# Fitting an antibody to a helical patch with an acidic rim

This site on the polymerase nucleotidyl transferase domain-containing protein from Cytophagales posed a mixed chemical problem. An antibody had to cover nonpolar side chains on the target's helices while accommodating the carboxylates and polar loop beside them. All structures and binding effects described here were computed, with outcomes judged by an interface score and never measured.

Target sequence: MEATINPAIEPIVREFKTALQAMYGDRLREVILYGSYARGDYDDESDIDLMVVLSDEKVNTIGEVWKMGDLTTGLLFDYGKVISVLPVAASRFTTSYMPVYQNARREGIML

Starting Fv, numbered sequentially along each chain: VH: QVQLVQSGAEVKKPGSSVKVSCKASGGNFRFSAFNWVRQAPGQGLEWMGGIFPFNGDANYAQKFQGRVTITADKSTSTAYMELSSLRSEDTAVYYCARIEVVGSDSYSYSEVWGQGTTVTVSS VL: QSVLTQPPSASGTPGQRVTISCSGSSSKIGSSSINWYQQLPGTAPKLLIYDNNKRASGVPDRFSGSKSGTSASLAISGLQSEDEADYYCAASLGNLYSRVFGGGIKLTVL

Computed backbone of the complex, before any changes:
Amino acid sequence: MEATINPAIEPIVREFKTALQAMYGDRLREVILYGSYARGDYDDESDIDLMVVLSDEKVNTIGEVWKMGDLTTGLLFDYGKVISVLPVAASRFTTSYMPVYQNARREGIML
Amino acid sequence: QVQLVQSGAEVKKPGSSVKVSCKASGGNFRFSAFNWVRQAPGQGLEWMGGIFPFNGDANYAQKFQGRVTITADKSTSTAYMELSSLRSEDTAVYYCARIEVVGSDSYSYSEVWGQGTTVTVSS
Amino acid sequence: QSVLTQPPSASGTPGQRVTISCSGSSSKIGSSSINWYQQLPGTAPKLLIYDNNKRASGVPDRFSGSKSGTSASLAISGLQSEDEADYYCAASLGNLYSRVFGGGIKLTVL
């Protein structure tokens, strides 16, 4: 099933993925749009929720968010949208029962 | 169209420095990755370092750590490589290569190389 | 660090299938994206294969890449005289601006 990305955020999420491909190379497994923009119940104030699935066996979540900080800040300045990032190891994304991961697996749009 | 034009050939004395420029046109400079690679006469390719211009993150091969500086100027879409304390062994062609992700739905990318800059180190 | 090993030369005749190898430790080959480059005499290198097995734009489908364990391979089917060149493998070192090259292999077409 082909998922539809809101045209207003599509250039933002594509630039985000492009920059991550350079920053992470073959460590980057998936970038997943989830939350209200994936469900279709967003409003003008909604964050763009992006999950960053990495091949690393162990992911330092705080460290990876910090590494992406210049990127998310730059896109906020360019487009006026707040991006909320959640880095996660592929193994944890696949196996965890935490609601955020279950919802992303069920409702998320692979970018 | 993506193009890379490098600065012209240079002849340098031992102990001096050289700074090679790589001017990019087309594409999105700040989200491209740049790599600097040299090739001594009759030898293979040798990676020196690279940079992501968006945040200025630069990595260097251990062999060149302390002698090489790689920078990018987003306002002029130009990447630079400076090699200091030159020796005769540094005589080589110096290439820049630009990697840009293309296409909207895959990990497809293009890689374009500059024409090369010959640096000759002699007394 | 010169961790990728390629044989120094290989040869083939037109129409033949040849395979060019690149070896290293399993941690470097197995966990890294491998690229392949062609360098014709007197020219800059050209990307052939990226991410182990994906062809760059404009590269004929007779060029293919694969990776297994401690080894990566570039296969050239239907060998042509213009395929005579130096071929390099390169491993990504965790991002698109960090890599290491193999020593290169000279392919002669007879």

Initially, heavy-chain F31, F52 and F54 covered a patch that included target A19, A22, M23 and L71, while heavy-chain R30 formed salt bridges with target E15 and D78. The light chain met the end of a helix and the loop carrying target G25 and D26. Each design was compared with the parent sequence, meaning the best one up to that point.

## CDR-L3 and the heavy-chain rim

Light-chain N95S left the modelled interaction about the same, and the parent sequence was kept. Asparagine had rested against target M23, whereas serine only brushed target A22 through G25. Light-chain Y97 gained packing on target A22 and heavy-chain Y107 lost it on target Q21, so gains and losses may have cancelled.

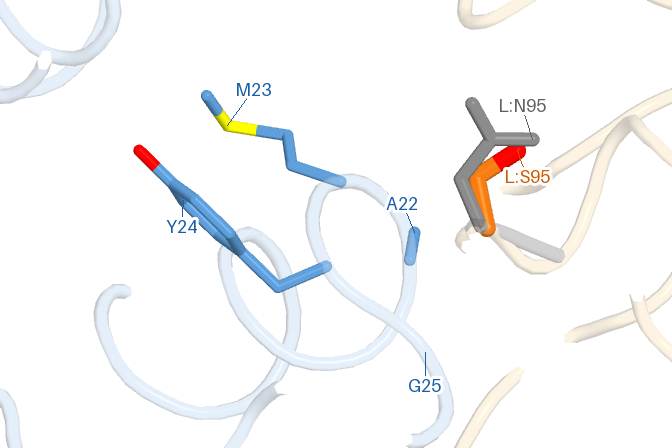
Light-chain N95S, with the old side chain in gray, the new one in orange, and target A22, M23, Y24 and G25 in blue. Throughout, dashed lines are the polar contacts of just the one model drawn; a bond that most other predictions lack is treated as absent in the text.

Heavy-chain N28R with light-chain G94I was far inferior by the score. N28 had no consistent target contact, G94 grazed target M23 through G25 and R27, and the variant could not be placed reliably. Isoleucine may have crowded a spot suited to glycine, but neither change was tested alone.

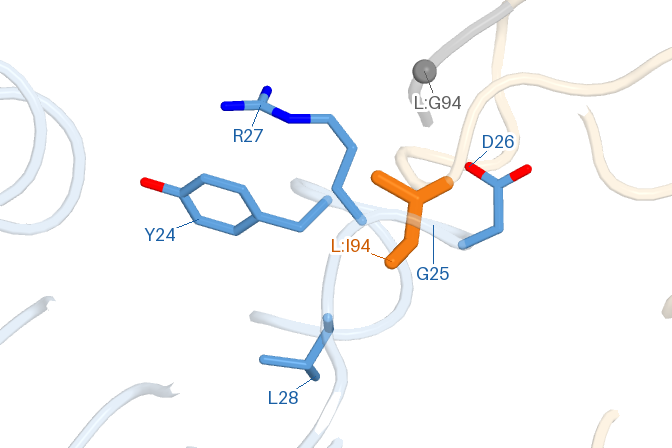
Light-chain G94I, overlaid on the parent's pose, beside target Y24 through L28.

Pairing heavy-chain N28Y with light-chain S92R made the modelled interaction much weaker. S92 had lightly touched target D26, an apparently natural partner for arginine, yet no dependable pose emerged. Replacing heavy-chain N28 could have been the problem in both paired designs, as could their light-chain changes.

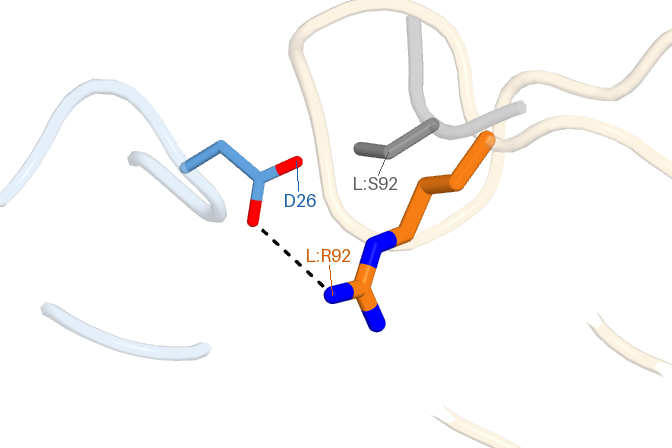
Light-chain S92R beside target D26.

Heavy-chain N55A scored far below the parent sequence. Asparagine had only skimmed target D70, and the alanine variant had no well-defined placement. So slight a contact did not explain the loss, although N55 may have helped shape CDR-H2.

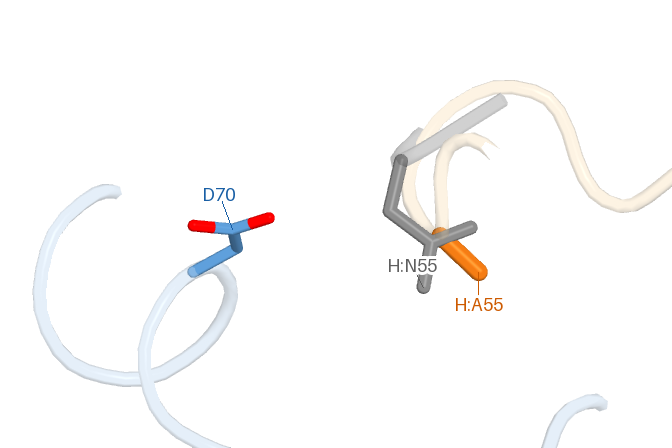
Heavy-chain N55A, overlaid on the parent's pose, near target D70.

## Around target Q21 and A22

With heavy-chain V101P, the modelled interaction got stronger, and the change was carried forward. Valine in this CDR-H3 position had lain against target Q21; proline kept that contact and added target T18. Its compact ring probably suited the helix surface, and its restricted backbone may have steadied the loop.

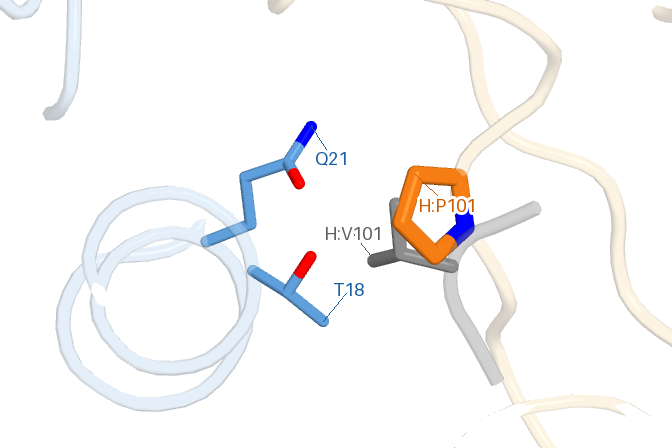
Heavy-chain V101P with target T18 and Q21.

Light-chain L96V was much inferior to the new parent sequence by the score. Leucine had nestled against target Q21, A22 and G25, with a hydrogen bond joining its backbone to that of A22. The valine design gave no trustworthy pose. A shorter side chain, branched close to the backbone, may have been unable to preserve this arrangement.

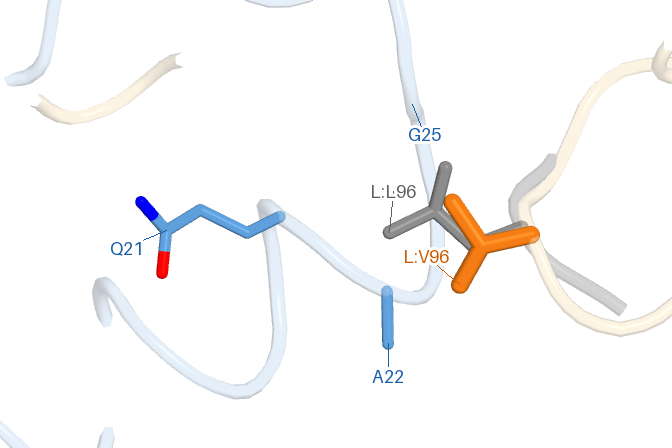
Light-chain L96V with target Q21, A22 and G25.

Light-chain L96Q greatly weakened the modelled interaction. The complex became too uncertain to say whether any of leucine's contacts survived. Glutamine had enough length but ended in a polar amide, so the two replacements together suggested a need for both leucine's shape and its nonpolar character.

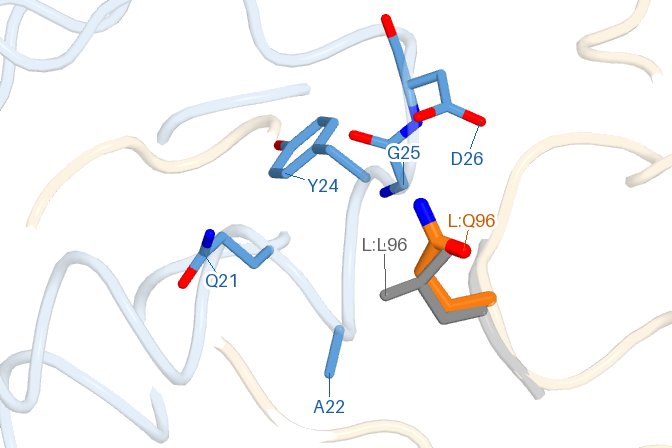
Light-chain L96Q, overlaid on the parent's pose, near target Q21, A22 and Y24 through D26.

Heavy-chain P101L proved far inferior by the score. Proline's fit against target T18 and Q21 gave way to an uncertain pose. Since valine, proline and leucine are all nonpolar, size or backbone geometry probably mattered more here than hydrophobicity.

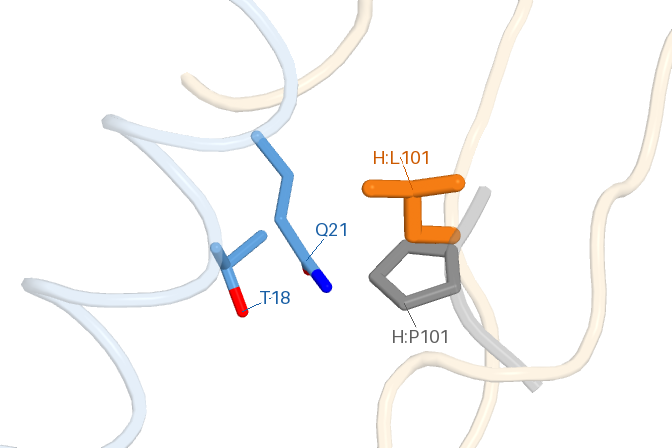
Heavy-chain P101L with target T18 and Q21.

After heavy-chain A33Y, the modelled interaction was much weaker. This CDR-H1 alanine had just reached target A22, and the tyrosine variant could not be positioned with confidence. There was probably too little room for an aromatic ring.

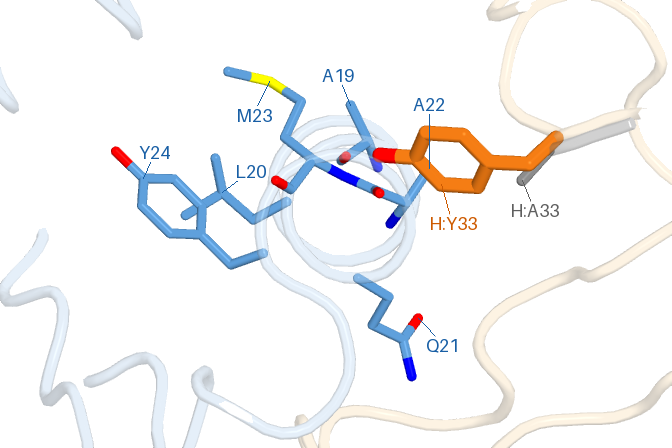
Heavy-chain A33Y, overlaid on the parent's pose, beside target A19 through Y24.

## The edges near target E15 and D26

Heavy-chain F31H weakened the modelled interaction. In the parent sequence, phenylalanine lay across target E15, T18, A19 and L71. Histidine hydrogen-bonded to E15 and still packed on E15 and T18, but lost A19 and L71. The new bond apparently did not repay the lost nonpolar contact.

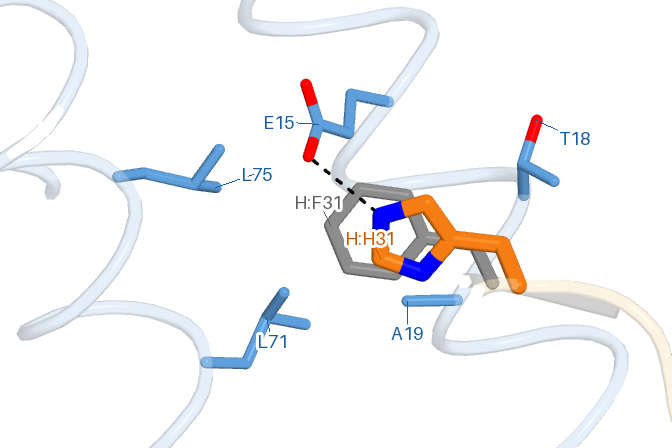
Heavy-chain F31H with target E15, T18, A19, L71 and L75.

Heavy-chain F31Y was superior by the score and joined the parent sequence. Tyrosine retained all of phenylalanine's packing and added a hydrogen bond to target E15, although heavy-chain R30 lost its salt bridge to target D78. Set beside histidine, this suggested that a polar group helped as long as the ring still covered target A19 and L71.

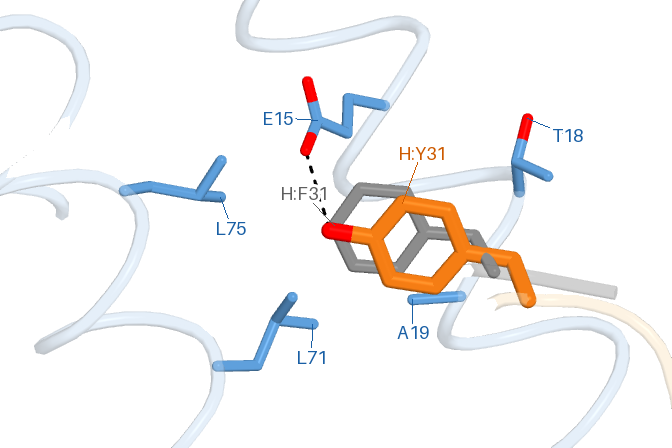
Heavy-chain F31Y with target E15, T18, A19, L71 and L75.

Combining light-chain S33F and Y97F left the modelled interaction far weaker. In CDR-L1, F33 kept serine's packing on target D26 and made a backbone hydrogen bond to it, while position 97 still only grazed target A22. However, the antibody shifted: heavy-chain Y31 lost its packing on target T18, and light-chain D51 moved off the like-charged target D26. The shift may have outweighed any local gain, but it could not be assigned to either change.

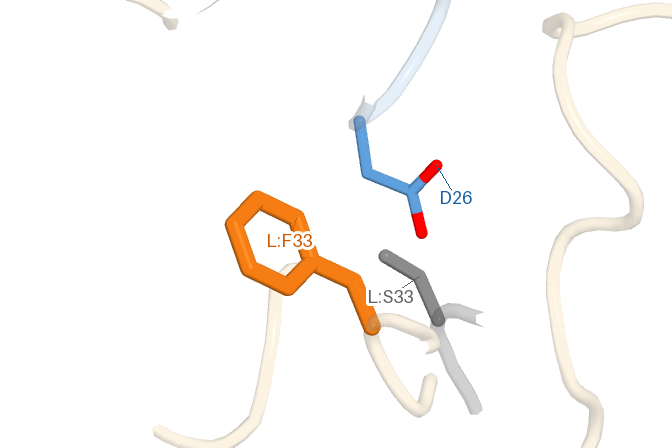
Light-chain S33F beside target D26.

Heavy-chain R30K together with V102S strengthened the modelled interaction, and both changes were kept. Lysine gave up arginine's salt bridge to target E15, making only glancing contact with target E15 and D78. Serine lightly touched target T18 and Q21, where valine had made no lasting contact.

Elsewhere, backbone hydrogen bonds appeared from heavy-chain G103 to target R14 and Q21, and from light-chain S33 to target D26. Light-chain D51 left its close approach to D26, and light-chain G94 lost a backbone hydrogen bond to target R27. Better seating of CDR-H3 and less charge repulsion were plausible explanations, though the credit belonged to the pair.

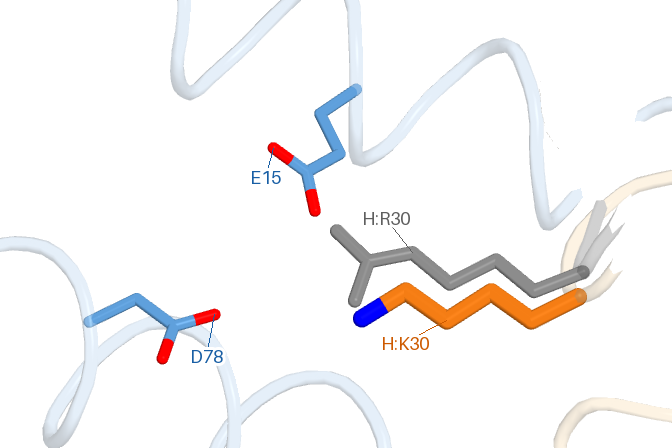
Heavy-chain R30K with target E15 and D78.

The design carrying heavy-chain K30E and Y107Q scored far below its parent sequence. K30 had sat near target E15 and D78, and Y107 by then only skimmed target Q21, G25 and D26. No reliable pose was obtained. Glutamate may have been repelled by the nearby carboxylates, but removing the CDR-H3 tyrosine could also have mattered.

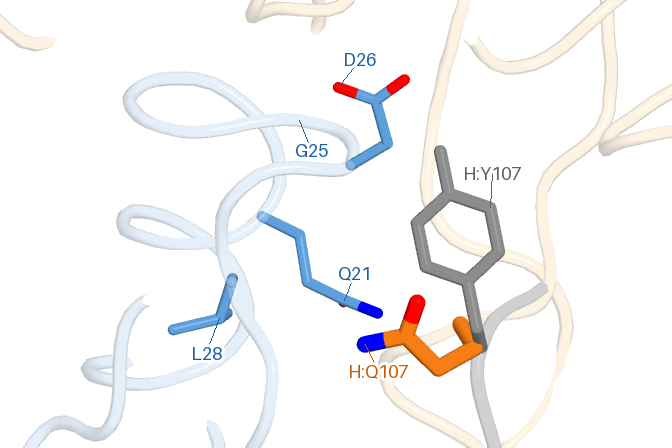
Heavy-chain Y107Q, overlaid on the parent's pose, near target Q21, G25, D26 and L28.

## The aromatic residues facing target A19

Heavy-chain F52A made the modelled interaction much weaker. The CDR-H2 phenylalanine had covered target A19, A22 and M23, whereas alanine held no steady contact. Heavy-chain F54 left target D70 and picked up A19 and M23, and heavy-chain K30 formed a salt bridge with target D78. These adjustments apparently could not replace the missing ring.

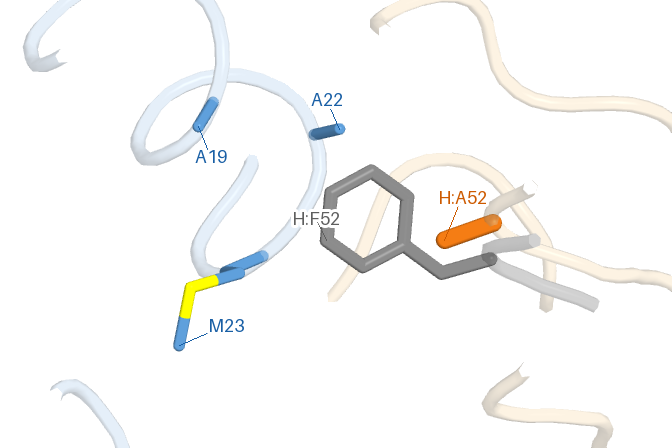
Heavy-chain F52A with target A19, A22 and M23.

Heavy-chain Y31R plus D105L was far inferior by the score. Y31 had provided broad packing and a hydrogen bond to target E15, while D105 in CDR-H3 had brushed target R14, K17 and L111. The variant's placement was unresolved. Arginine may have been a poor substitute for the ring despite the nearby acid, or leucine may have removed a useful negative charge near the target's basic residues.

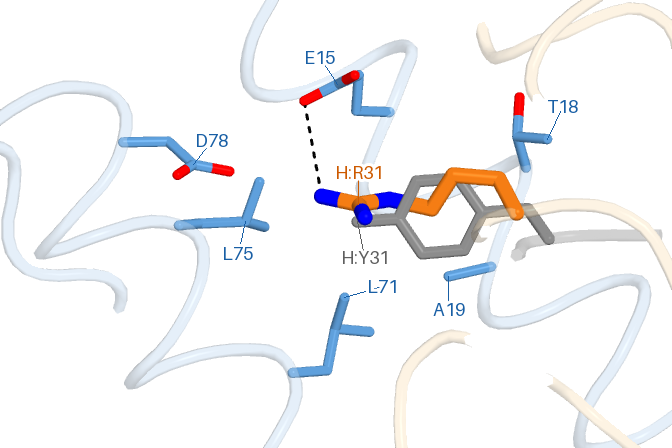
Heavy-chain Y31R with target E15, T18, A19, L71, L75 and D78.

## The interface as a whole

The best design carried heavy-chain R30K, F31Y, V101P and V102S. It was far superior to the start by the score, and its interface was predicted with confidence.

Final sequence: VH: QVQLVQSGAEVKKPGSSVKVSCKASGGNFKYSAFNWVRQAPGQGLEWMGGIFPFNGDANYAQKFQGRVTITADKSTSTAYMELSSLRSEDTAVYYCARIEPSGSDSYSYSEVWGQGTTVTVSS VL: QSVLTQPPSASGTPGQRVTISCSGSSSKIGSSSINWYQQLPGTAPKLLIYDNNKRASGVPDRFSGSKSGTSASLAISGLQSEDEADYYCAASLGNLYSRVFGGGIKLTVL

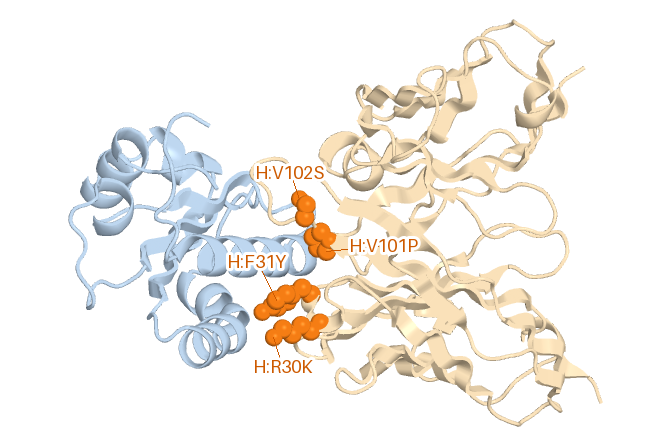
The final complex, with the target in pale blue, the antibody in pale orange, and side chains that differ from the start as orange spheres.

The predictions favored aromatic cover over the target's helices: heavy-chain F52 on A19, A22 and M23, heavy-chain F54 on D70 and L71, and a tyrosine at heavy-chain 31 that reached the nonpolar patch while hydrogen-bonding to target E15. In CDR-H3, they favored proline at 101 against target T18 and Q21, followed by small residues, with heavy-chain G103 and S104 making backbone hydrogen bonds to target R14, Q21 and K17. On the light chain, leucine was preferred at 96, against target Q21, A22 and G25, while S33 held target D26 and position 95 accepted asparagine or serine.

They disfavored shrinking the rings at heavy-chain 31 and 52, adding bulk at heavy-chain 33 or 101, and trimming heavy-chain N55 to alanine. Less certainly, because the evidence came from paired changes, they argued against an acid at heavy-chain 30 and large side chains at light-chain 33, 92 and 94.